# A nanobody interface with a bacterial DUF3859 protein

Target, a bacterial DUF3859 domain-containing protein: MAKAKAQVEIKSYGIYNLWDKDDKKLPKVQKFTSQVPAEVDIEFGFIVNIKKAKGQKIRYCVYHPNIPDKKGNVMPPFDGEEYIRNNNWDFYLGDTIWLPIEDKVGEWRMTIEIDGVEIASKTFDVNLPELDGEIGFWKRRGF

Starting nanobody (VHH): QVQLQESGGGLVQPGGSLRLSCAASGTTVDDNSLGWYRQAPGKERELVASIDLQGIANYAESVEGRFTISRDNVKNTLYLQMNSLKPEDTAMYYCRDYPRRSWGQGTQVTVSS

The predicted pose of the binder on its target:
């Protein structure tokens, strides 16, 4: 199986700087944590290193805390696929908090699979923070 | 897969107006929470305006009353109407699709006398 050949390591996890998925550079970890404040534009996730699997395909999933669609139905997990570019490959899987804040609070589980076999995962708890000052209050209101 | 293309930027005098457009493909603007951000030289990108699935708009304090976010589901386009522009509004403006984590390439707005 592909998992038996691939070597997988989580290099970092937690809160990262704001990131563009089309950027060539990976985001920089700001804080190693599984506790994520529910504030607009907080970026969280993990970076995995995958060796000896060039040309194989990952499937990633982000299991959110029941975020509703326009009709109020719970959206399916956010997912995608990516080909492994080389035999020493770093990949960031993450998400960003957006408005409304309330439906982002809860457990977020992020998984990466090769051929249906989970090779890495991380779980984050997104919680409303206590305000530490005016800046935190301002950002939580989306301003 | 998701592509966002901003347009409508340019040079404008203080007090003037511009309307920015963000044409989307690979996603539907009506089915996503979307936002406009801006980045001035030497500064981090900052949220300017956002619109949720219910059509509720939110604005940064610095632009409230002057900027209006909206979307056109027929044209699959997000808009930012910018009125009463100030030199402090000078920045590269980006649209963002939150669930797809996509950004556009940006459109430059320059407000100078």
């Amino acid at each position: 199986m592909a998992k038996a050949k691939a070597q997988v390591e989580i290099k970092s996890y937690g809160i990262y700087n704001l990131w563009d998925k089309d950027d060539k550079k990976l985001p920089k970890v700001q804080k190693f944590t599984s506790q994520v404040p529910a504030e607009v534009d907080i970026e969280f996730g993990f970076i995995v290193n995958i060796k000896k699997a060039k040309g194989q395909k990952i499937r990633y999933c982000v299991y959110h805390p029941n975020i509703p669609d326009k009709k109020g139905n719970v959206m399916p997990p956010f997912d995608g696929e990516e080909y492994i570019r080389n035999n020493n490959w770093d990949f960031y899987l993450g998400d960003t908090i957006w408005l409304p804040i309330e439906d982002k609070v809860g457990e977020w589980r992020m998984t990466i699979e090769i051929d249906g076999v989970e090779i890495a995962s991380k779980t984050f708890d997104v919680n409303l923070p206590e305000l530490d000052g005016e800046i935190g209050f301002w950002k939580r209101r989306g301003f | 897969q998701v592509q966002l293309q901003e347009s409508g930027g340019g040079l404008v005098q203080p007090g003037g107006s511009l309307r920015l457009s963000c044409a989307a493909s690979g996603t539907t603007v009506d089915d996503n929470s979307l936002g406009w951000y801006r980045q001035a030289p030497g500064k981090e990108r900052e949220l300017v305006a956002s619109i949720d699935l219910q059509g509720i708009a939110n604005y940064a304090e610095s632009v409230e009353g002057r900027f209006t976010i909206s979307r056109d589901n027929v044209k699959n386009t997000l808009y930012l109407q910018m009125n009463s522009l100030k030199p402090e509004d000078t920045a590269m403006y980006y649209c963002r699709d939150y669930p797809r984590r996509s950004w556009g390439q940006g459109t430059q707005v320059t407000v100078s006398s």

The starting site combined a hydrophobic patch at target Trp98 and Leu99 with an acidic group, target Asp41, Glu43 and Asp95. The nanobody's CDR3 met target Trp98 and the acids, CDR1 and CDR2 reached a loop carrying target Lys70, and framework Trp103 lay against target Leu18 to Asp20.

Nothing here was measured in the lab: the structures were predicted, and changes in binding were judged by a computed interface score. Numbering is sequential along each chain and follows no antibody scheme. Residues belong to the nanobody unless marked as the target's. Each mutant was made from, and compared with, the baseline, meaning the best design up to that point.

## CDR2 and the CDR3 arginines

Asp52Tyr/Arg100Asp was far inferior to the starting design by the score. Asp52 in CDR2 had only grazed target Leu99 and Pro100, and Arg100 in CDR3 had lightly touched target Lys21. The mutant could not be placed reliably on the target. Added bulk at 52 or a charge reversal in a loop facing target acids could have been responsible, but the two were not separated.

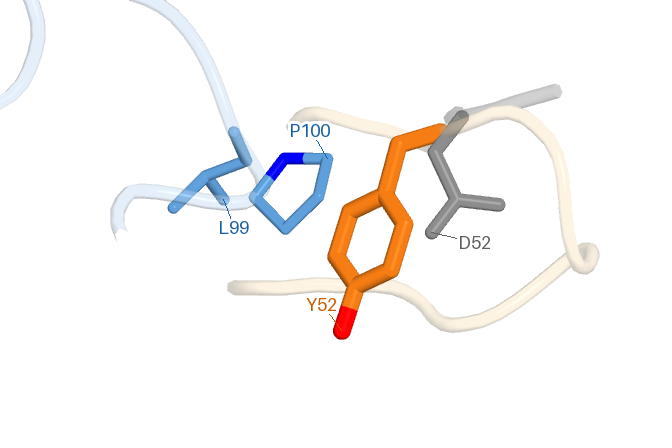
Asp52Tyr beside target Leu99 and Pro100, with the old side chain gray, the new one orange and target residues blue. Only one of the repeated predictions is pictured each time, with dashes for its possible hydrogen bonds; the text follows the consensus of the predictions, so the two can differ.

Arg101Phe scored about level with the baseline and was not kept. The CDR3 arginine had formed salt bridges with target Glu43 and Asp95 and hydrogen bonds to target Gly94 and Thr96. Phenylalanine instead rested on target Tyr60 in a shifted pose, where Arg45 met target Trp19 and Pro99 met target Phe78 and Trp98. The new packing may have offset the lost polar contacts.

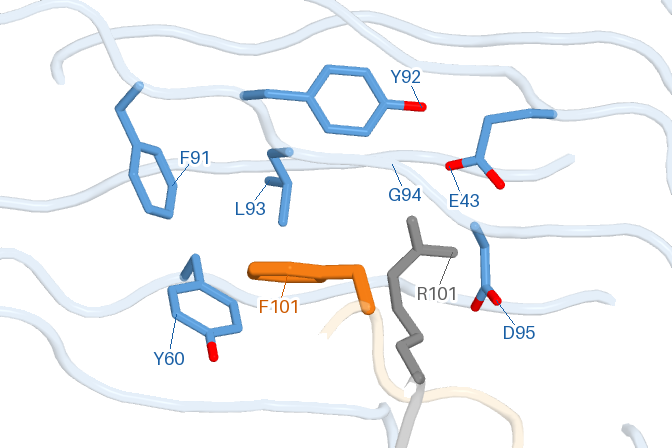
Arg101Phe with target Glu43, Tyr60, Gly94 and Asp95.

Tyr59Leu, in CDR2, proved inferior by the score. Tyr59 had made no lasting contact with the target, yet the mutant had no dependable binding pose. The contacts did not explain this, although the ring might have supported the nanobody's own structure.

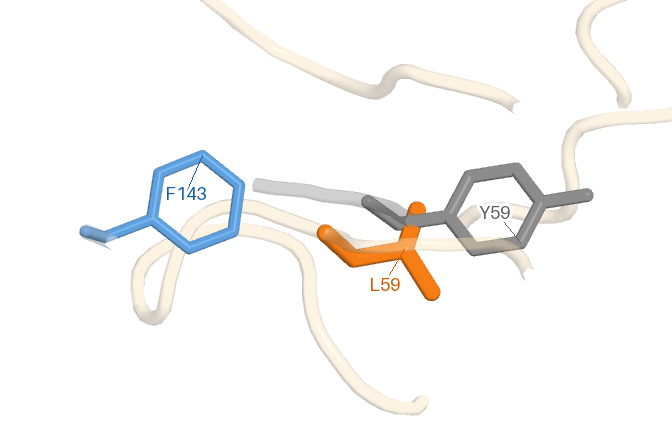
Tyr59Leu shown with target Phe143.

With Leu53Lys, the design was far inferior by the score. The CDR2 leucine had lain against target Asp69 and Lys70, and with lysine the predicted complex became uncertain. A positive charge next to target Lys70 was a plausible cause.

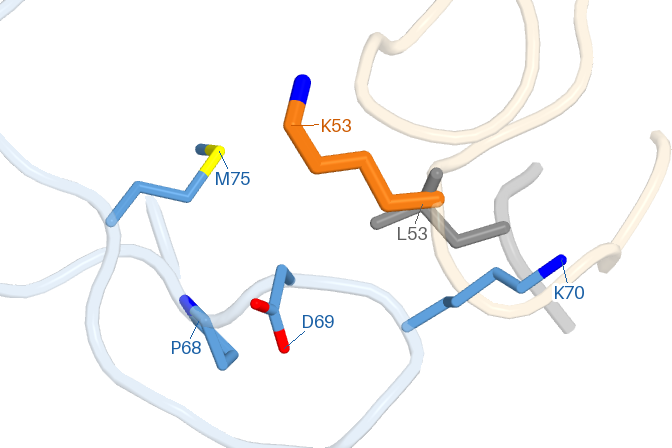
Leu53Lys with target Pro68, Asp69, Lys70 and Met75.

Asp30Glu/Tyr59Phe left the score essentially unchanged, so the starting design remained the baseline. Glu30 in CDR1 kept the salt bridge that aspartate had made with target Lys70, and neither ring at 59 held a steady target contact. Both changes preserved the character of the side chain, which probably explained the tolerance.

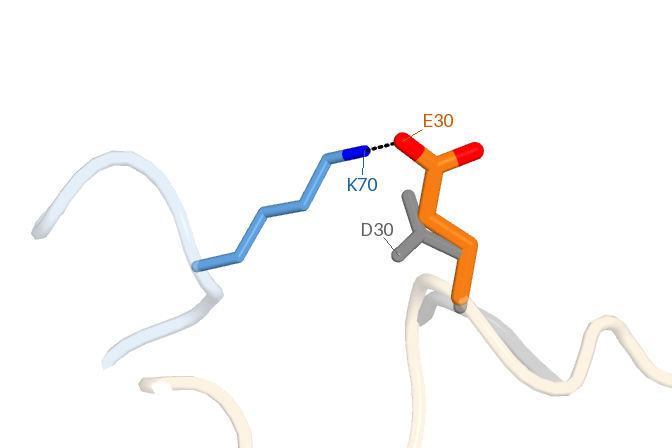
Asp30Glu beside target Lys70.

## The hydrophobic patch and the target's Lys70 loop

Asn58Tyr was superior by the score and became the baseline. Asparagine at this CDR2 position had touched only target Leu99, whereas tyrosine also reached target Pro100, Trp138 and Arg140. The pose shifted, bringing Ser33 onto target Trp98, Leu47 onto target Trp138 and Asp52 onto target Pro100, while Arg96 and Arg101 lost hydrogen bonds to target Thr96. The broad ring appeared to suit this largely nonpolar surface better than a small amide did.

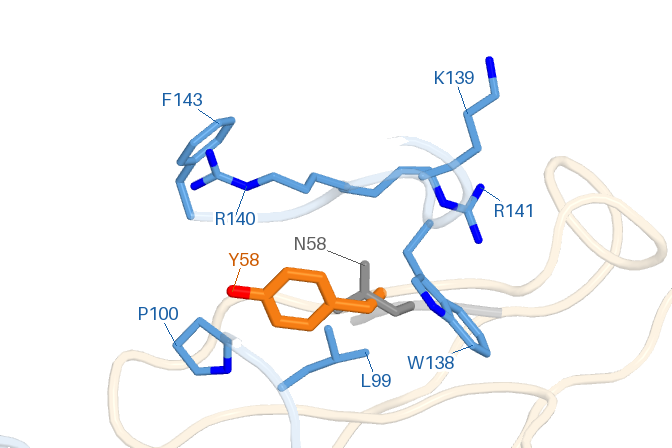
Asn58Tyr among target Leu99, Pro100, Trp138 and Arg140.

Asp30Gln/Asp52Met came out far inferior by the score. Asp30 had paired with target Lys70 and Asp52 had sat against target Pro100, but no trustworthy pose emerged for the mutant. Both changes removed a negative charge, and methionine also added length, so either could have done the damage.

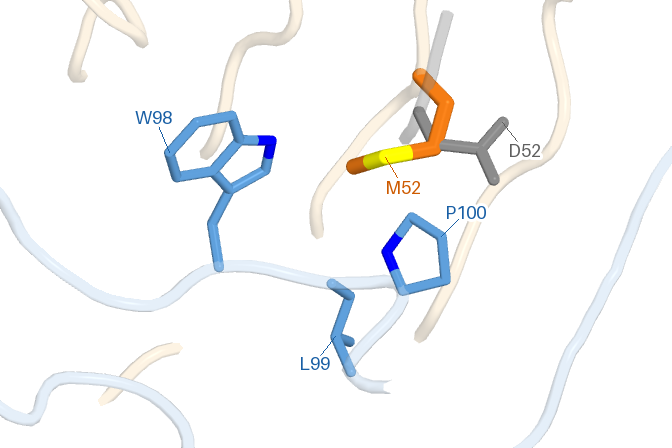
Asp52Met with target Trp98, Leu99 and Pro100.

Pro99Arg gave a mutant superior by the score, and it was carried forward. Proline at this CDR3 position had no stable contact in the baseline. Arginine lay along target Phe78 and Trp98 and formed a salt bridge with target Asp95, although Ser33 lost its contact with target Trp98. A long side chain ending in a flat, positive group seemed well matched to aromatic rings beside an acid.

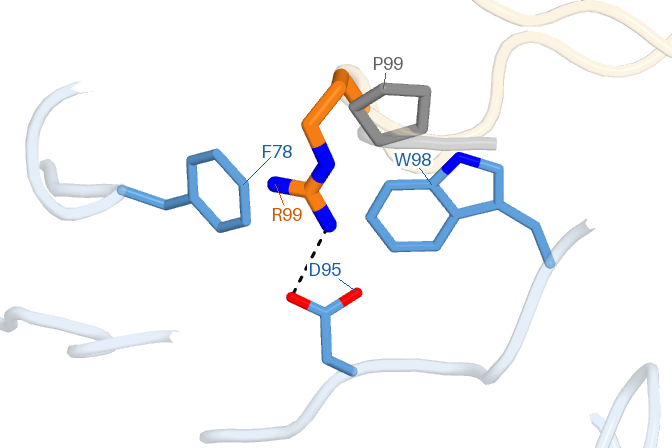
Pro99Arg with target Phe78, Asp95 and Trp98.

Asp30Glu/Gly55Asp was superior by the score, and both changes entered the baseline. Asp30 had by then drifted to the edge of contact with target Lys70, and the longer glutamate restored the salt bridge. Asp55 in CDR2, like the glycine before it, had no steady partner. Elsewhere, Arg101 regained a salt bridge with target Asp95 but lost its hydrogen bond to target Gly94. Greater reach at 30 or extra negative charge near target Lys70 may have helped, but neither was tested alone.

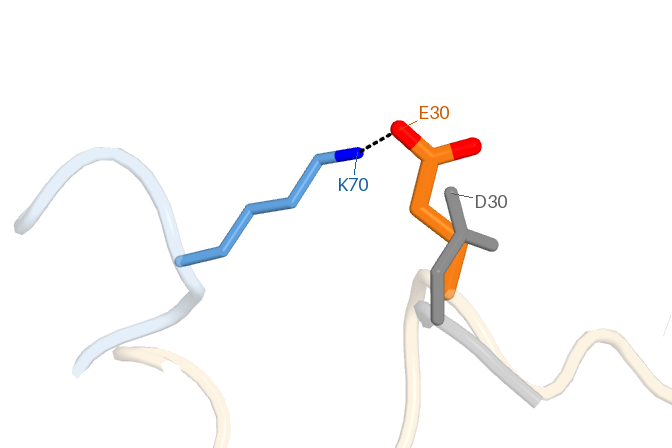
Asp30Glu shown with target Lys70.

## The target's C-terminal segment and acidic group

By the score, Tyr58Leu/Tyr59Phe was far inferior to the baseline. Tyr58 had covered target Leu99, Pro100 and Arg140, while leucine met target Val40 and Arg141 instead. Tyr59, by now part of the interface, had made a backbone hydrogen bond with target Lys139 and had both packed against and hydrogen-bonded to target Arg141. Phenylalanine kept none of this. Both positions lost their partners, so the blame could not be assigned to one.

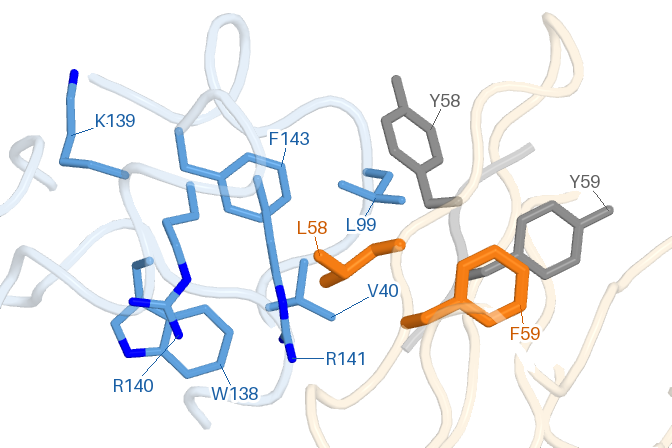
Tyr58Leu/Tyr59Phe with target Val40, Leu99 and Trp138 to Arg141.

Arg99Lys was inferior by the score. Lysine retained the charge but held neither the packing against target Phe78 and Trp98 nor the salt bridge with target Asp95. This suggested that the position depended on arginine's reach and flat guanidinium group as well as its charge.

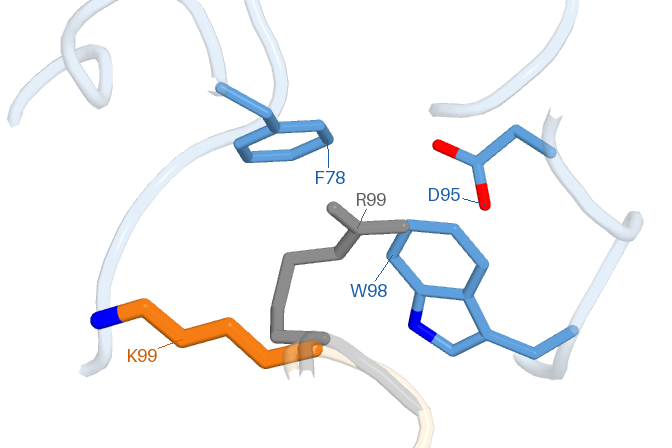
Arg99Lys beside target Phe78, Asp95 and Trp98.

Arg96Gln, in CDR3, also yielded a mutant inferior by the score. Arginine had formed a salt bridge with target Asp41, and the shorter, neutral glutamine found no lasting partner. Arg101 lost its bridge to target Asp95 as well. New hydrogen bonds, from Arg101 to target Gly94 and from Ser102 to target Asp22, apparently did not compensate.

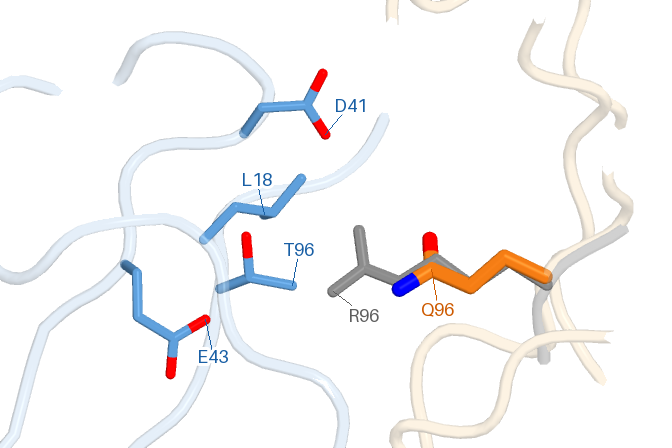
Arg96Gln with target Leu18, Asp41, Glu43 and Thr96.

The score rated Ala57Pro/Arg101Ser inferior to the baseline. Ala57 in CDR2 had shared a backbone hydrogen bond with target Arg141, which proline, a residue with no backbone NH, only brushed. Ser101 still touched target Trp19 and made a backbone hydrogen bond with target Lys21, but the salt bridges to target Glu43 and Asp95 were gone. Either loss could have mattered.

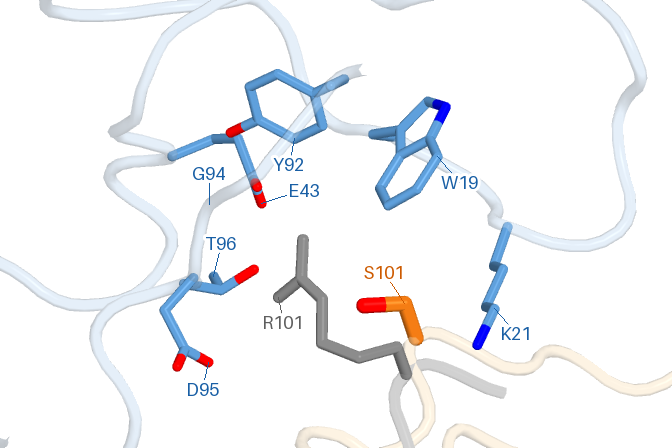
Arg101Ser among target Trp19, Lys21, Glu43 and Asp95.

## Around target Trp98 and along CDR2

Ser33Pro/Leu53Ala was superior by the score and replaced the baseline. In CDR1, Ser33 had only skimmed target Trp98 and Leu99, whereas proline settled against target Trp98. Alanine gave up most of leucine's packing on target Asp69 and Lys70. Asp31 now lay against target Lys70, and the hydrogen bond from Gln54 moved from the backbone of target Lys70 to that of target Asp69. Proline rings often pack well on tryptophan, and a smaller residue at 53 may have made room for its neighbours, but the credit belonged to the pair.

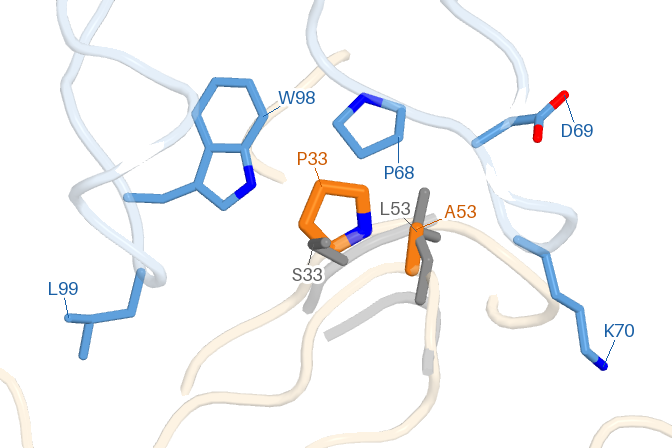
Ser33Pro/Leu53Ala with target Pro68, Asp69, Lys70, Trp98 and Leu99.

Tyr98Asn turned out inferior by the score. The CDR3 tyrosine had spanned target Thr96 and Trp98, and asparagine retained only the tryptophan contact. Neighbouring Arg99 also lost its salt bridge with target Asp95. The ring probably both covered surface and helped position the loop.

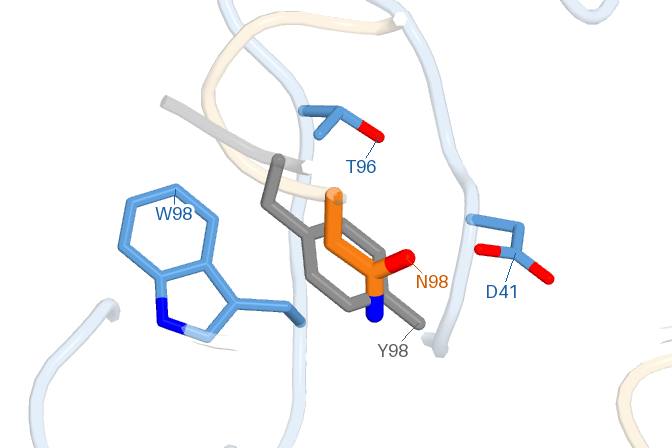
Tyr98Asn beside target Asp41, Thr96 and Trp98.

Gln54Arg/Tyr59Trp was comparable to the baseline by the score and was not adopted. Arg54 still lay against target Lys70 but lacked glutamine's hydrogen bond to the backbone of target Asp69. Trp59 made only glancing contact with target Arg140 and Arg141, without the backbone bond to target Lys139. These thinner contacts did not explain why the score held.

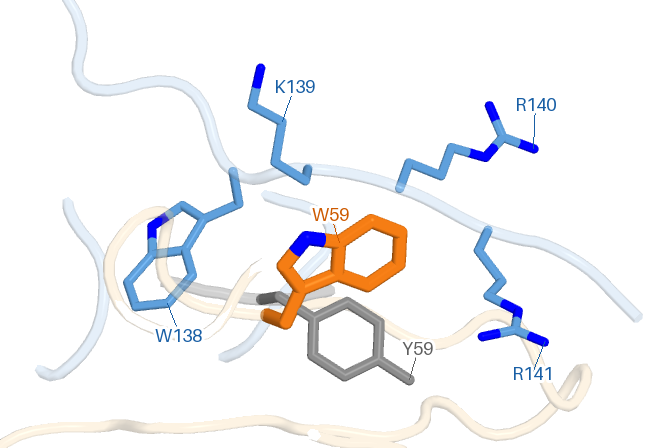
Tyr59Trp with target Trp138, Lys139, Arg140 and Arg141.

Ala57Pro/Arg99Pro was far inferior by the score. Position 57 lost its backbone bond with target Arg141, and Pro99 touched target Phe78 without arginine's contacts to target Trp98 and Asp95. The pose shifted, and the salt bridges from Asp31 to target Lys70 and from Arg96 to target Asp41 disappeared. Disturbing CDR2 and CDR3 together may have accounted for the size of the drop.

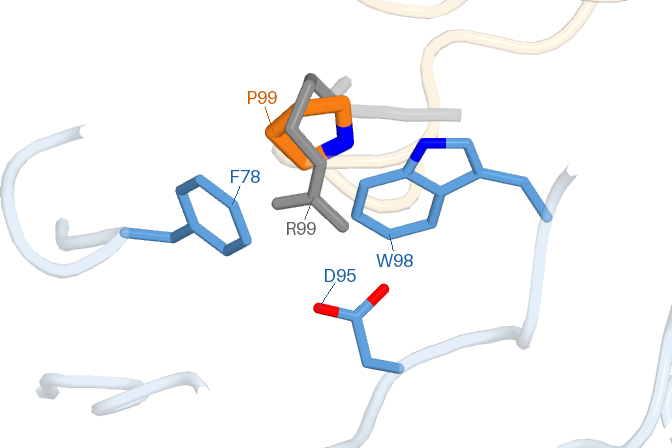
Arg99Pro with target Phe78, Asp95 and Trp98.

Asp55Val made the design inferior by the score. Aspartate had been in marginal contact with target Lys70, and valine had no steady partner. Asp31 also stopped packing against target Lys70, as did Arg101 against target Lys21. An acid at 55 may have contributed through longer-range attraction to target Lys70, though the direct contacts offered little explanation.

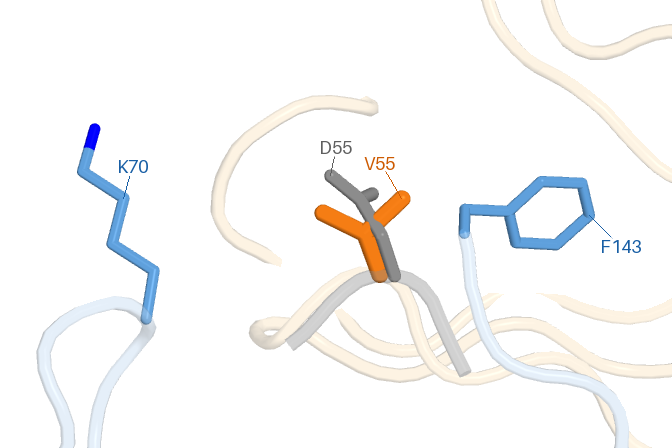
Asp55Val shown with target Lys70 and Phe143.

## The whole interface

The best design carried Asp30Glu/Ser33Pro/Leu53Ala/Gly55Asp/Asn58Tyr/Pro99Arg. It was far superior to the start by the score, and its interface was predicted with confidence.

Its sequence: QVQLQESGGGLVQPGGSLRLSCAASGTTVEDNPLGWYRQAPGKERELVASIDAQDIAYYAESVEGRFTISRDNVKNTLYLQMNSLKPEDTAMYYCRDYRRRSWGQGTQVTVSS

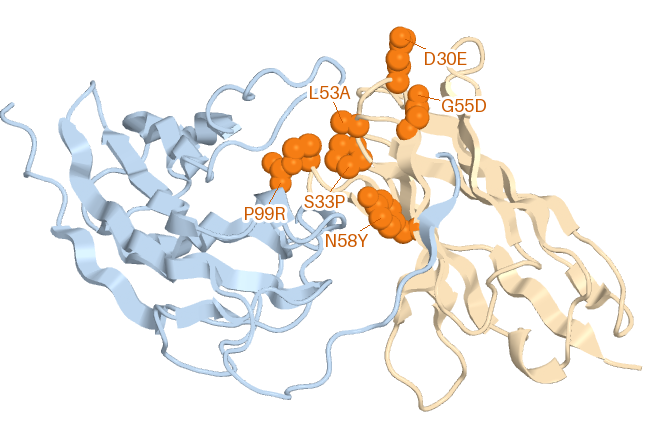
The final complex, with the target pale blue, the nanobody pale orange and side chains that differ from the start as orange spheres.

The predictions favored rings on the target's hydrophobic patch: Tyr58 on target Leu99 and Pro100, and Tyr98 and Pro33 on target Trp98, though Pro33 was only tested together with Ala53. They favored arginines facing the acids, with Arg96 at target Asp41 and Arg99 joining target Asp95 to target Phe78 and Trp98. Arg101 paired with target Glu43, although phenylalanine there had scored similarly in an early, shifted pose.

Around target Lys70, the preferred designs carried acids at 30, 31 and 55 and a small residue at 53. Along the target's C-terminal segment, Ala57 and Tyr59 supplied backbone hydrogen bonds to target Arg141 and Lys139, and other aromatic residues at 59 were tolerated in some combinations. Framework Tyr37 on target Asp41 and Trp103 on target Leu18 to Asp20 were present in both the starting and final designs, but were never varied.

The predictions argued against lysine at 53 or 99, leucine at 59, valine at 55, glutamine at 96 and asparagine at 98. Larger residues at 52, proline at 57 and leucine at 58 also looked best avoided, with the caution that each appeared only alongside a second change.